The nanobody covered a patch of a Bacteroidota glycosyltransferase where the ends of helices met several loops. This surface offered acidic side chains, nonpolar side chains and exposed backbone. All structures and binding effects described here were computed estimates that only experiments could confirm.

Target sequence: MVDEALIIFIKNPVKGLVKTRLAKDIGEEQALAVYHKLLHHTREVALQVHAARYLFYADDSNYNDEWLASYFTKYCQQGDNLGSKMHHAFETVFGAGHSKAIIIGADCPSVTASHLNDACRQLDDYDVVIGPATDGGYYLLGMSALYPALFEQKSWSKPVLLEETKATCGNLGLSYYLLPTLTDIDDKDDLEREKPGWLR

Starting nanobody: QVQLQESGGGLVQAGGSLRLSCAASGSTSSIYRMGWYRQAPGKEREFVAGINRRGITWYADSVKGRFTISRDNDTVYLQMNSLKPEDTAVYYCAAGVVRSPYGLTPFDYWGQGTQVTVSS

Predicted structure:
């Protein structure tokens, strides 16, 4: 068993149910197309990471999609909010015997395997690794042991999330390492600012 | 089993310096990190600084730039410069030997504390 676990949170790509804020600006069909491209990018990056890969669906798991079960262990997200869902996912992979775990979503077109592999390396030396997002949250969180306080009383999807997470680390005496800041795609402005040709 | 003994506390005027030491004994080969916490009267114990076996250091925001943690084998030091009355507290050495999947802190063993008093 490899020491590293990569947790990936996704939704099934269903028109009208994904990228709904983006869809208000560019329509549901084009928002779905963007989401498909983000899923493809995330899947290709994940396949280049030397880790056990765990895919958690926000809805029902799907064994007939492009996330081949030979490469991805599949679960449904469990919990009442994003924090409890992430807590459950980390608990699952640490319970399976991994000594290091990182989590990503499927919203960051500029994340690379180098970022993910670096995150795993830094967990040899740091308790926590964080990939900051330009919106004040994070695109990646990793830890070398389960720290439930990282998932408690957080302002999910708000610009203060990164600072709250750093404060939790400070209060607990946890060391943390910051990866380069990247942008998640949530609305039309994010899409225009990011401008990777393949995403459009 | 790990025992921790702090020393170097005392009374100092604001702006002054102190150096705390913490000697670890017992099963010290299992220690992967050491650190300092402090507790002022009527307040919760708070993290100050940490160091691991690879020499990585980290600090609470309130002391960053003024305090320096260092290690020599099983002894950890806290150099405290530019001391303020707000730094008055009992300072506790701590050591982590286990990564607990259910722990709330990364430290398992604690010293008995040394008093630091900063007069204005």
């Amino acid at each position: 068993m490899v020491d590293e676990a990569l947790i990936i949170f996704i939704k099934n790509p269903v028109k009208g149910l994904v990228k709904t804020r983006l869809a208000k600006d560019i329509g549901e069909e084009q928002a779905l197309a963007v989401y498909h491209k983000l899923l493809h990018h995330t899947r290709e990056v994940a396949l280049q990471v030397h880790a056990a890969r765990y895919l958690f669906y926000a809805d029902d798991s799907n064994y007939n999609d492009e996330w081949l079960a030979s490469y991805f262990t599949k679960y449904c997200q469990q919990g009442d909010n994003l924090g409890s869902k992430m807590h459950h996912a980390f608990e699952t992979v640490f319970g399976a015997g991994h000594s290091k775990a990182i989590i990503i979503g499927a919203d960051c077109p500029s994340v690379t395997a180098s970022h993910l592999n670096d995150a795993c390396r830094q967990l040899d030396d740091y308790d926590v690794v964080i990939g900051p997002a330009t919106d004040g949250g994070y695109y990646l969180l990793g830890m070398s042991a389960l720290y439930p306080a990282l998932f408690e009383q957080k302002s999910w999807s708000k610009p203060v999330l990164l600072e709250e997470t750093k404060a939790t680390c400070g209060n607990l005496g946890l060391s943390y390492y910051l990866l380069p800041t990247l942008t998640d795609i949530d609305d039309k402005d994010d899409l225009e600012r990011e401008k990777p040709g393949w995403l459009r | 089993q790990v025992q921790l003994q702090e020393s170097g506390g005392g009374l100092v005027q604001a702006g002054g310096s102190l150096r705390l030491s913490c000697a670890a004994s017992g099963s010290t080969s299992s220690i992967y990190r050491m650190g300092w916490y402090r507790q002022a009267p009527g307040k919760e114990r708070e993290f100050v600084a940490g160091i691991n076996r690879r020499g990585i250091t980290w600090y609470a925001d309130s002391v960053k730039g003024r305090f320096t943690i260092s290690r020599d084998n099983d002894t950890v030091y806290l150099q405290m410069n530019s001391l303020k009355p707000e730094d008055t507290a009992v300072y506790y050495c701590a050591a982590g030997v286990v990564r607990s999947p259910y722990g709330l802190t990364p430290f398992d063993y604690w010293g008995q504390g040394t008093q630091v008093t900063v007069s204005s």

Numbering ran sequentially along each chain, without an antibody numbering scheme. At the start, the binder's Arg33, Asn52, Arg54 and Ile56 met the target's Asp125–Asp127 stretch. The binder's Tyr37, Phe47, Trp58 and Pro106 lay along target residues Leu172–Ser175, and its Arg99 hydrogen-bonded to target Ser144.

## Variant 1: position 33

Changing arginine 33 to phenylalanine in the binder's CDR1 made binding much less likely, by the model. Arg33 had formed a salt bridge with target Asp127, whereas the variant could not be placed reliably. An uncharged ring cannot pair with a carboxylate, which probably explained the loss.

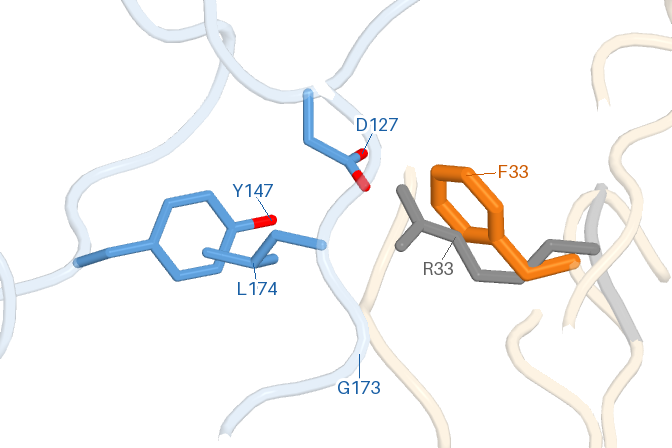
Arginine 33 to phenylalanine, overlaid on the earlier pose near target Asp127, Tyr147, Gly173 and Leu174, with the old side chain gray, the new one orange and the target blue. Each close-up shows one of several predicted models, with close polar atoms joined by dashes; the text goes by what most predictions agree on, which may be fewer bonds.

## Variant 2: position 104

With leucine 104 changed to threonine in CDR3, the model rated the nanobody far less likely to bind. Leu104 had only grazed target Leu172, yet the variant had no dependable pose. So faint a contact did not explain the drop.

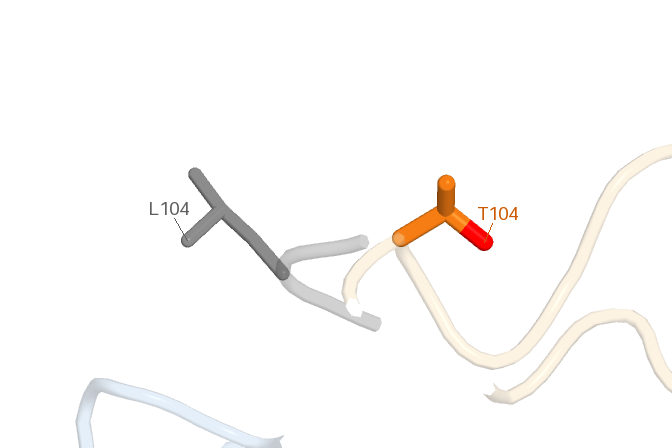
Leucine 104 to threonine, overlaid on the earlier pose, with no target residue close enough to draw.

## Variant 3: position 104

Changing leucine 104 to asparagine also sharply lowered the predicted likelihood of binding. A polar amide replaced the nonpolar side chain that had brushed target Leu172, and the binder's placement again became uncertain.

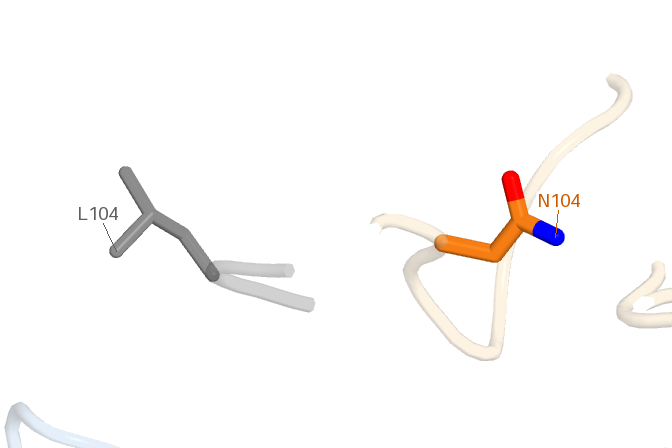
Leucine 104 to asparagine, superimposed on the earlier pose, with no target residue in drawing range.

## Variant 4: position 104

The change of leucine 104 to aspartate left the binder much less likely to bind in the model, again without a trustworthy pose. Threonine, asparagine and aspartate can all hydrogen-bond to nearby backbone, so they may have disturbed the shape of CDR3. The starting design remained the running best.

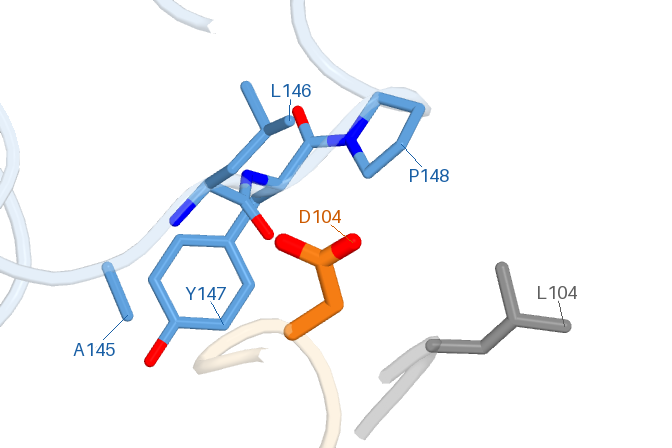
Leucine 104 to aspartate, overlaid on the earlier pose beside target Ala145, Leu146, Tyr147 and Pro148.

## Variant 5: position 103

Changing glycine 103 to alanine in CDR3 made the nanobody more likely to bind, by the model, and gave a new running best. Gly103 had skimmed target Leu146, Tyr147 and Pro148, while Ala103 held no lasting contact. Elsewhere, binder Tyr102 gained a hydrogen bond to the backbone of target Gly95, and binder Arg99 lost its bond to target Ser144. Alanine restricts backbone motion more than glycine does, so it may have settled the loop differently.

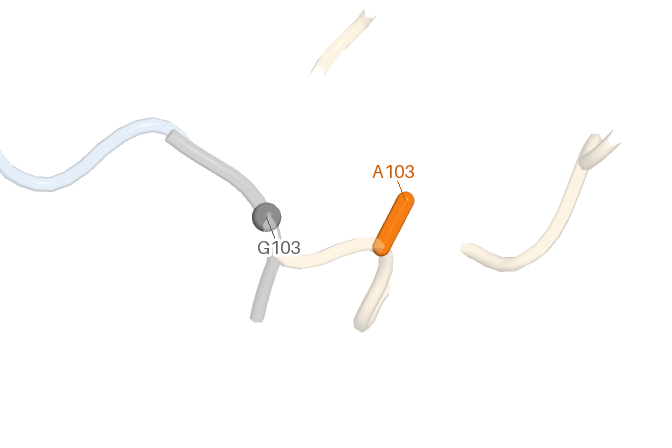
Glycine 103 to alanine, with the old binder overlaid on the new pose and no target residue near enough to draw.

## Variant 6: position 52

The model judged binding less likely after the change of asparagine 52 to methionine in CDR2. Asn52 had hydrogen-bonded to the backbone of target Asp125, while methionine merely brushed Asp125, Asp127 and Ser175. This polar spot apparently suited a short amide better than a long, greasy chain.

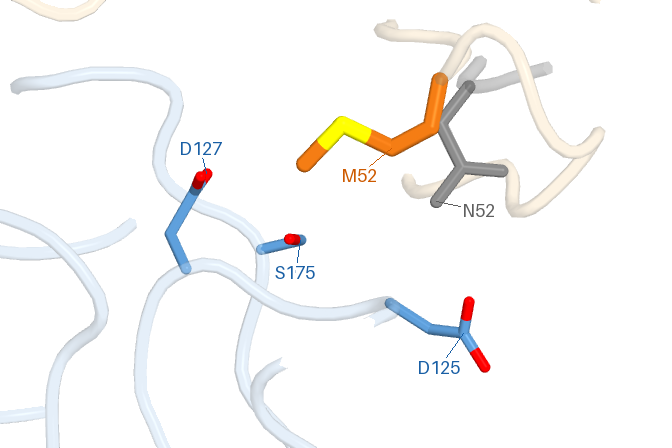
Asparagine 52 to methionine, with target Asp125, Asp127 and Ser175.

## Variant 7: position 32

Changing tyrosine 32 to tryptophan in CDR1 raised the modelled likelihood of binding, and Trp32 joined Ala103 in the running best. The tyrosine had made no persistent contact, but the larger ring just reached target Asp124, Asp125 and Asp127. It may have covered the edge of the acidic patch, although such light contacts were weak evidence.

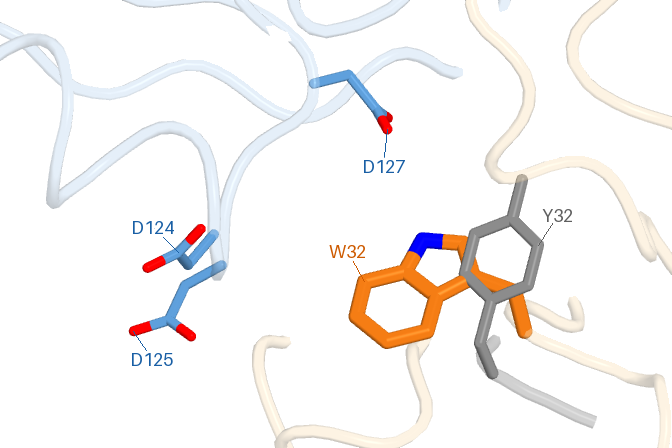
Tyrosine 32 to tryptophan, with target Asp124, Asp125 and Asp127.

## Variant 8: position 106

With proline 106 changed to leucine in CDR3, the nanobody was less likely to bind, according to the model. Proline had rested against target Leu172 and Leu174. Leucine kept Leu174 but exchanged Leu172 for Tyr147 and Gly173. Since it still packed against the target, the cost may have come from losing proline's rigidity or its fit against Leu172.

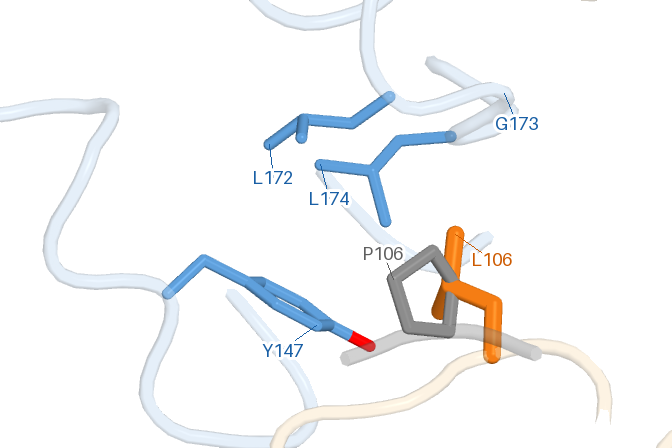
Proline 106 to leucine, with target Tyr147, Leu172, Gly173 and Leu174.

## Variant 9: position 103

Changing alanine 103 back to glycine, now with Trp32 present, made predicted binding far less likely. Alanine had by then lightly touched target Ala145 and Leu146, and glycine kept no regular contact. The large effect of a methyl group again suggested a role in loop shape, and Ala103 stayed.

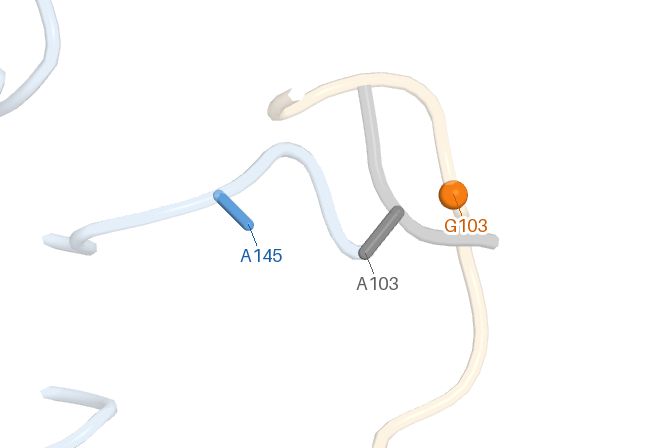
Alanine 103 to glycine, with target Ala145.

## Variant 10: position 107

Binding became much less likely in the model on changing phenylalanine 107 to serine in CDR3. The ring had lain against target Gly173, a contact that serine did not maintain. A backbone-to-backbone hydrogen bond that the running best had between binder Pro101 and target Leu146 also disappeared. The ring therefore seemed to support the wider loop.

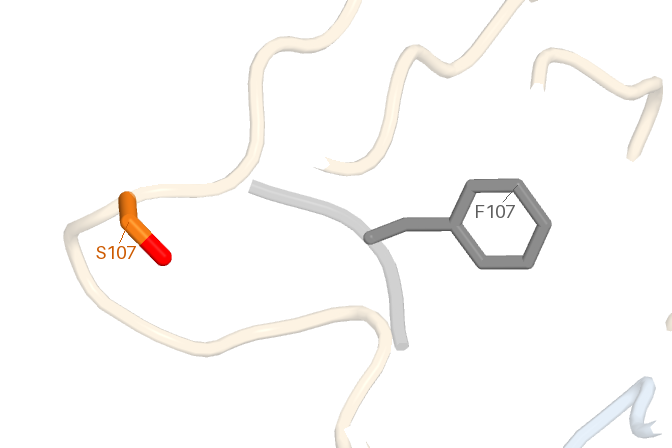
Phenylalanine 107 to serine, with the old binder overlaid on the new pose and no target residue in drawing range.

## Variant 11: position 107

Changing phenylalanine 107 to tryptophan produced a new running best, more likely to bind by the model. Tryptophan preserved the packing against target Gly173 and added a hydrogen bond to the backbone of target Leu172. Glycine leaves room for a flat ring to lie close, and the indole NH can donate to a carbonyl, which phenylalanine's ring cannot. That combination plausibly accounted for the gain.

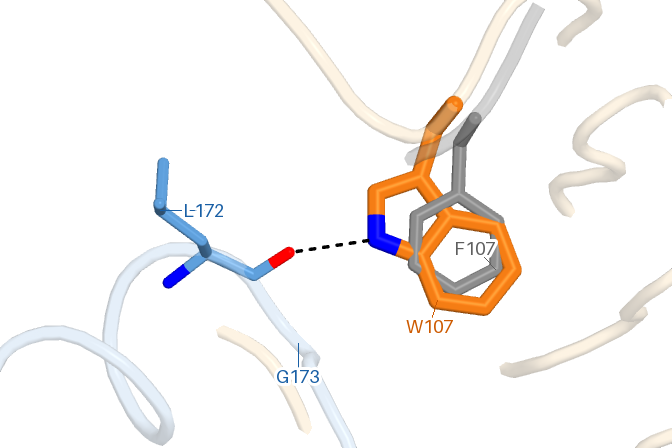
Phenylalanine 107 to tryptophan, with target Leu172 and Gly173.

## Variant 12: position 101

After the change of proline 101 to glutamine in CDR3, the nanobody was about as likely to bind as before, by the model. Glutamine retained the backbone hydrogen bond with target Leu146, which needed no particular side chain. Its added packing against target Phe94 brought no clear benefit, and Pro101 stayed.

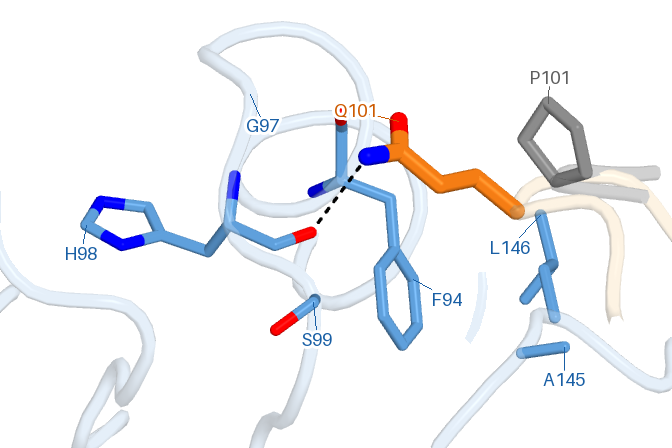
Proline 101 to glutamine, with target Phe94, Gly97, His98, Ser99, Ala145 and Leu146.

## Variant 13: position 107

Changing tryptophan 107 to histidine greatly reduced the computed likelihood of binding. Both the hydrogen bond to target Leu172 and the packing against Gly173 were lost. Histidine can also donate a hydrogen bond, but its ring is smaller and more polar. Taken with serine and phenylalanine, this suggested that a broad, nonpolar face came first here, with the hydrogen bond as a bonus.

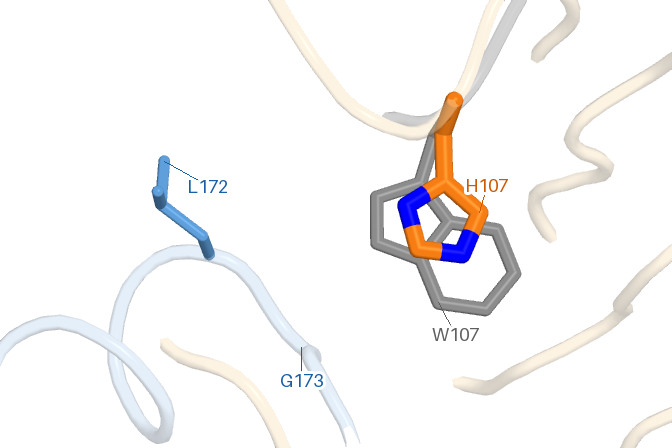
Tryptophan 107 to histidine, with target Leu172 and Gly173.

## Variant 14: position 102

The modelled chance of binding hardly moved on changing tyrosine 102 to arginine in CDR3. In the running best, Tyr102 only grazed target Glu91, and arginine formed no stable contact despite its complementary charge. Binder Pro101 gained packing against target Ser99, and binder Pro106 against target Tyr147, but the change was not kept.

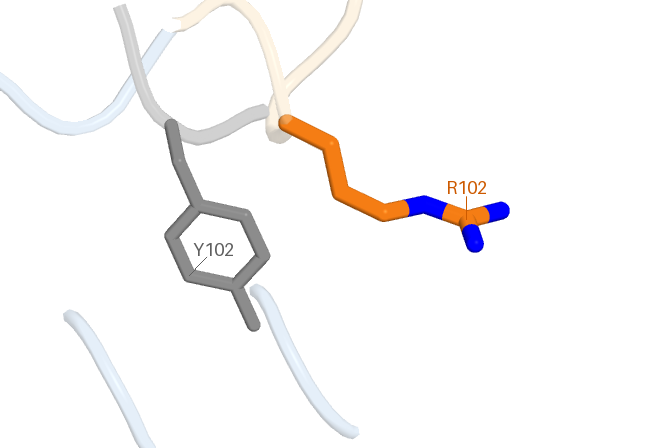
Tyrosine 102 to arginine, with the old binder overlaid on the new pose and no target residue close enough to draw.

## Variant 15: position 104

Changing leucine 104 to glycine left the nanobody roughly as likely to bind, by the model, and Leu104 stayed. Neither residue made sustained contact with the target, so leucine's bulk appeared dispensable in this design. The earlier losses here may have reflected the polar side chains introduced, or a more fragile loop before Trp32, Ala103 and Trp107 were added.

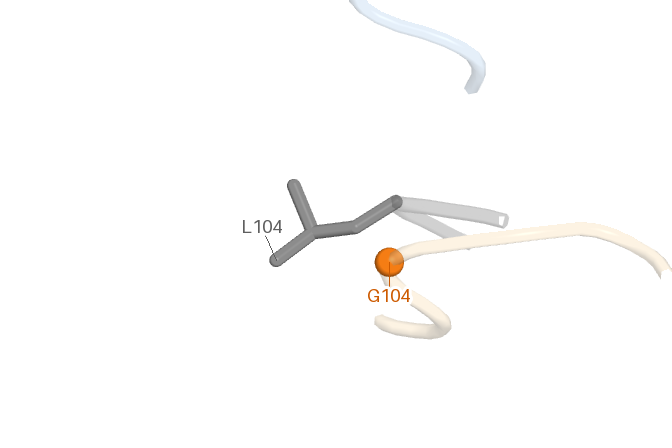
Leucine 104 to glycine, with no target residue near enough to draw.

## Variant 16: position 100

With serine 100 changed to arginine in CDR3, predicted binding was neither more nor less likely. Both residues just brushed target Ala145, and the added charge found no partner on the target. The running best kept its serine.

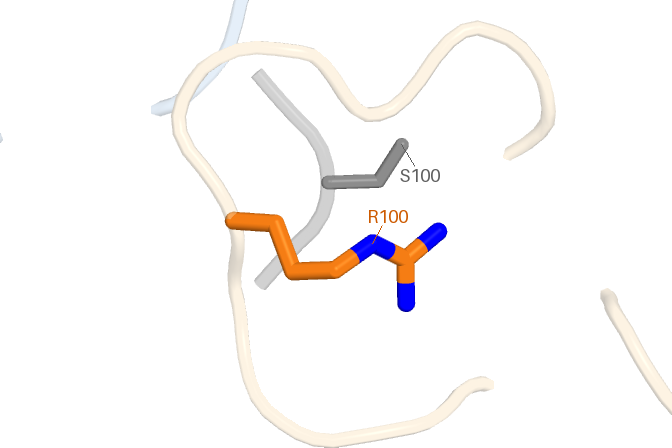
Serine 100 to arginine, with no target residue in drawing range.

## Variant 17: position 102

Changing tyrosine 102 to isoleucine made little difference to the modelled likelihood of binding, and was not carried forward. The faint contact with target Glu91 gave way to packing against target Phe94. Aromatic, charged and aliphatic residues had thus fared alike here, suggesting a tolerant edge of the interface.

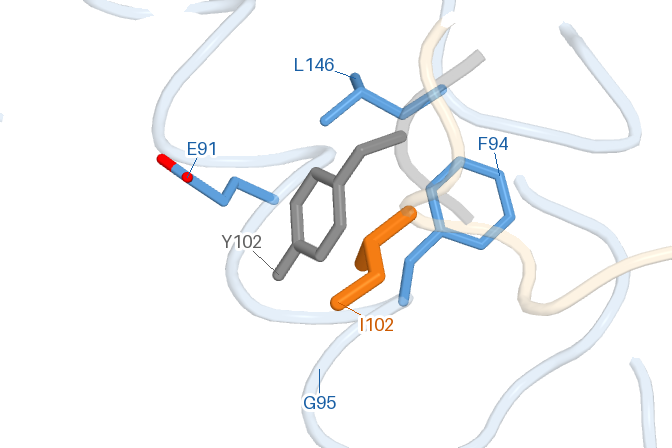
Tyrosine 102 to isoleucine, with target Glu91, Phe94, Gly95 and Leu146.

## The resulting design

The overall best was variant 11, which combined tyrosine 32 to tryptophan, glycine 103 to alanine and phenylalanine 107 to tryptophan. By the model, it was far more likely to bind than the starting nanobody, and its interface was predicted with confidence.

Final nanobody: QVQLQESGGGLVQAGGSLRLSCAASGSTSSIWRMGWYRQAPGKEREFVAGINRRGITWYADSVKGRFTISRDNDTVYLQMNSLKPEDTAVYYCAAGVVRSPYALTPWDYWGQGTQVTVSS

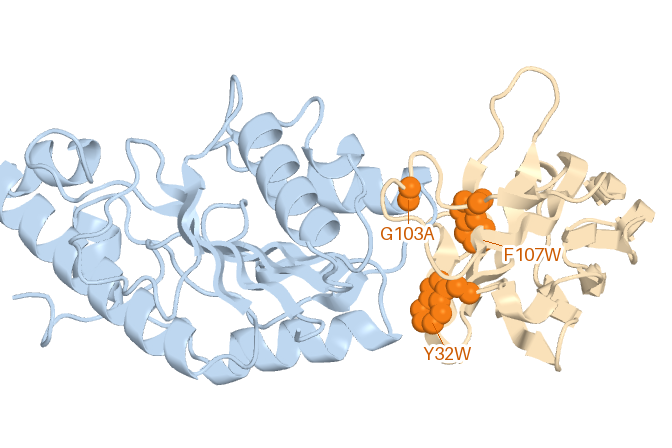
The whole final complex, with the target pale blue, the binder pale orange and the side chains that differ from the start as orange spheres.

At the target's acidic patch, the predictions favored charged and polar partners: binder Arg33 for Asp127, and Asn52 for the backbone of Asp125. Binder Arg54 also paired with Asp125, and Ile56 packed against Asp125 and Tyr126, though neither was varied. Tryptophan was preferred to tyrosine at neighboring binder position 32.

Along target Leu172–Ser175, the predictions favored rings, with binder Trp107 over Gly173 and bonded to the Leu172 backbone, and Pro106 against Leu172 and Leu174. The binder's Tyr37, Phe47 and Trp58, all untested, completed this aromatic surface. Elsewhere in CDR3, alanine was preferred at 103, the backbone at 101 bonded to target Leu146, and positions 100–102 tolerated the changes tried.

The predictions argued against nonpolar replacements at binder positions 33 and 52, glycine at 103, leucine at 106, smaller polar residues at 107 and, at least in the starting design, polar residues at 104.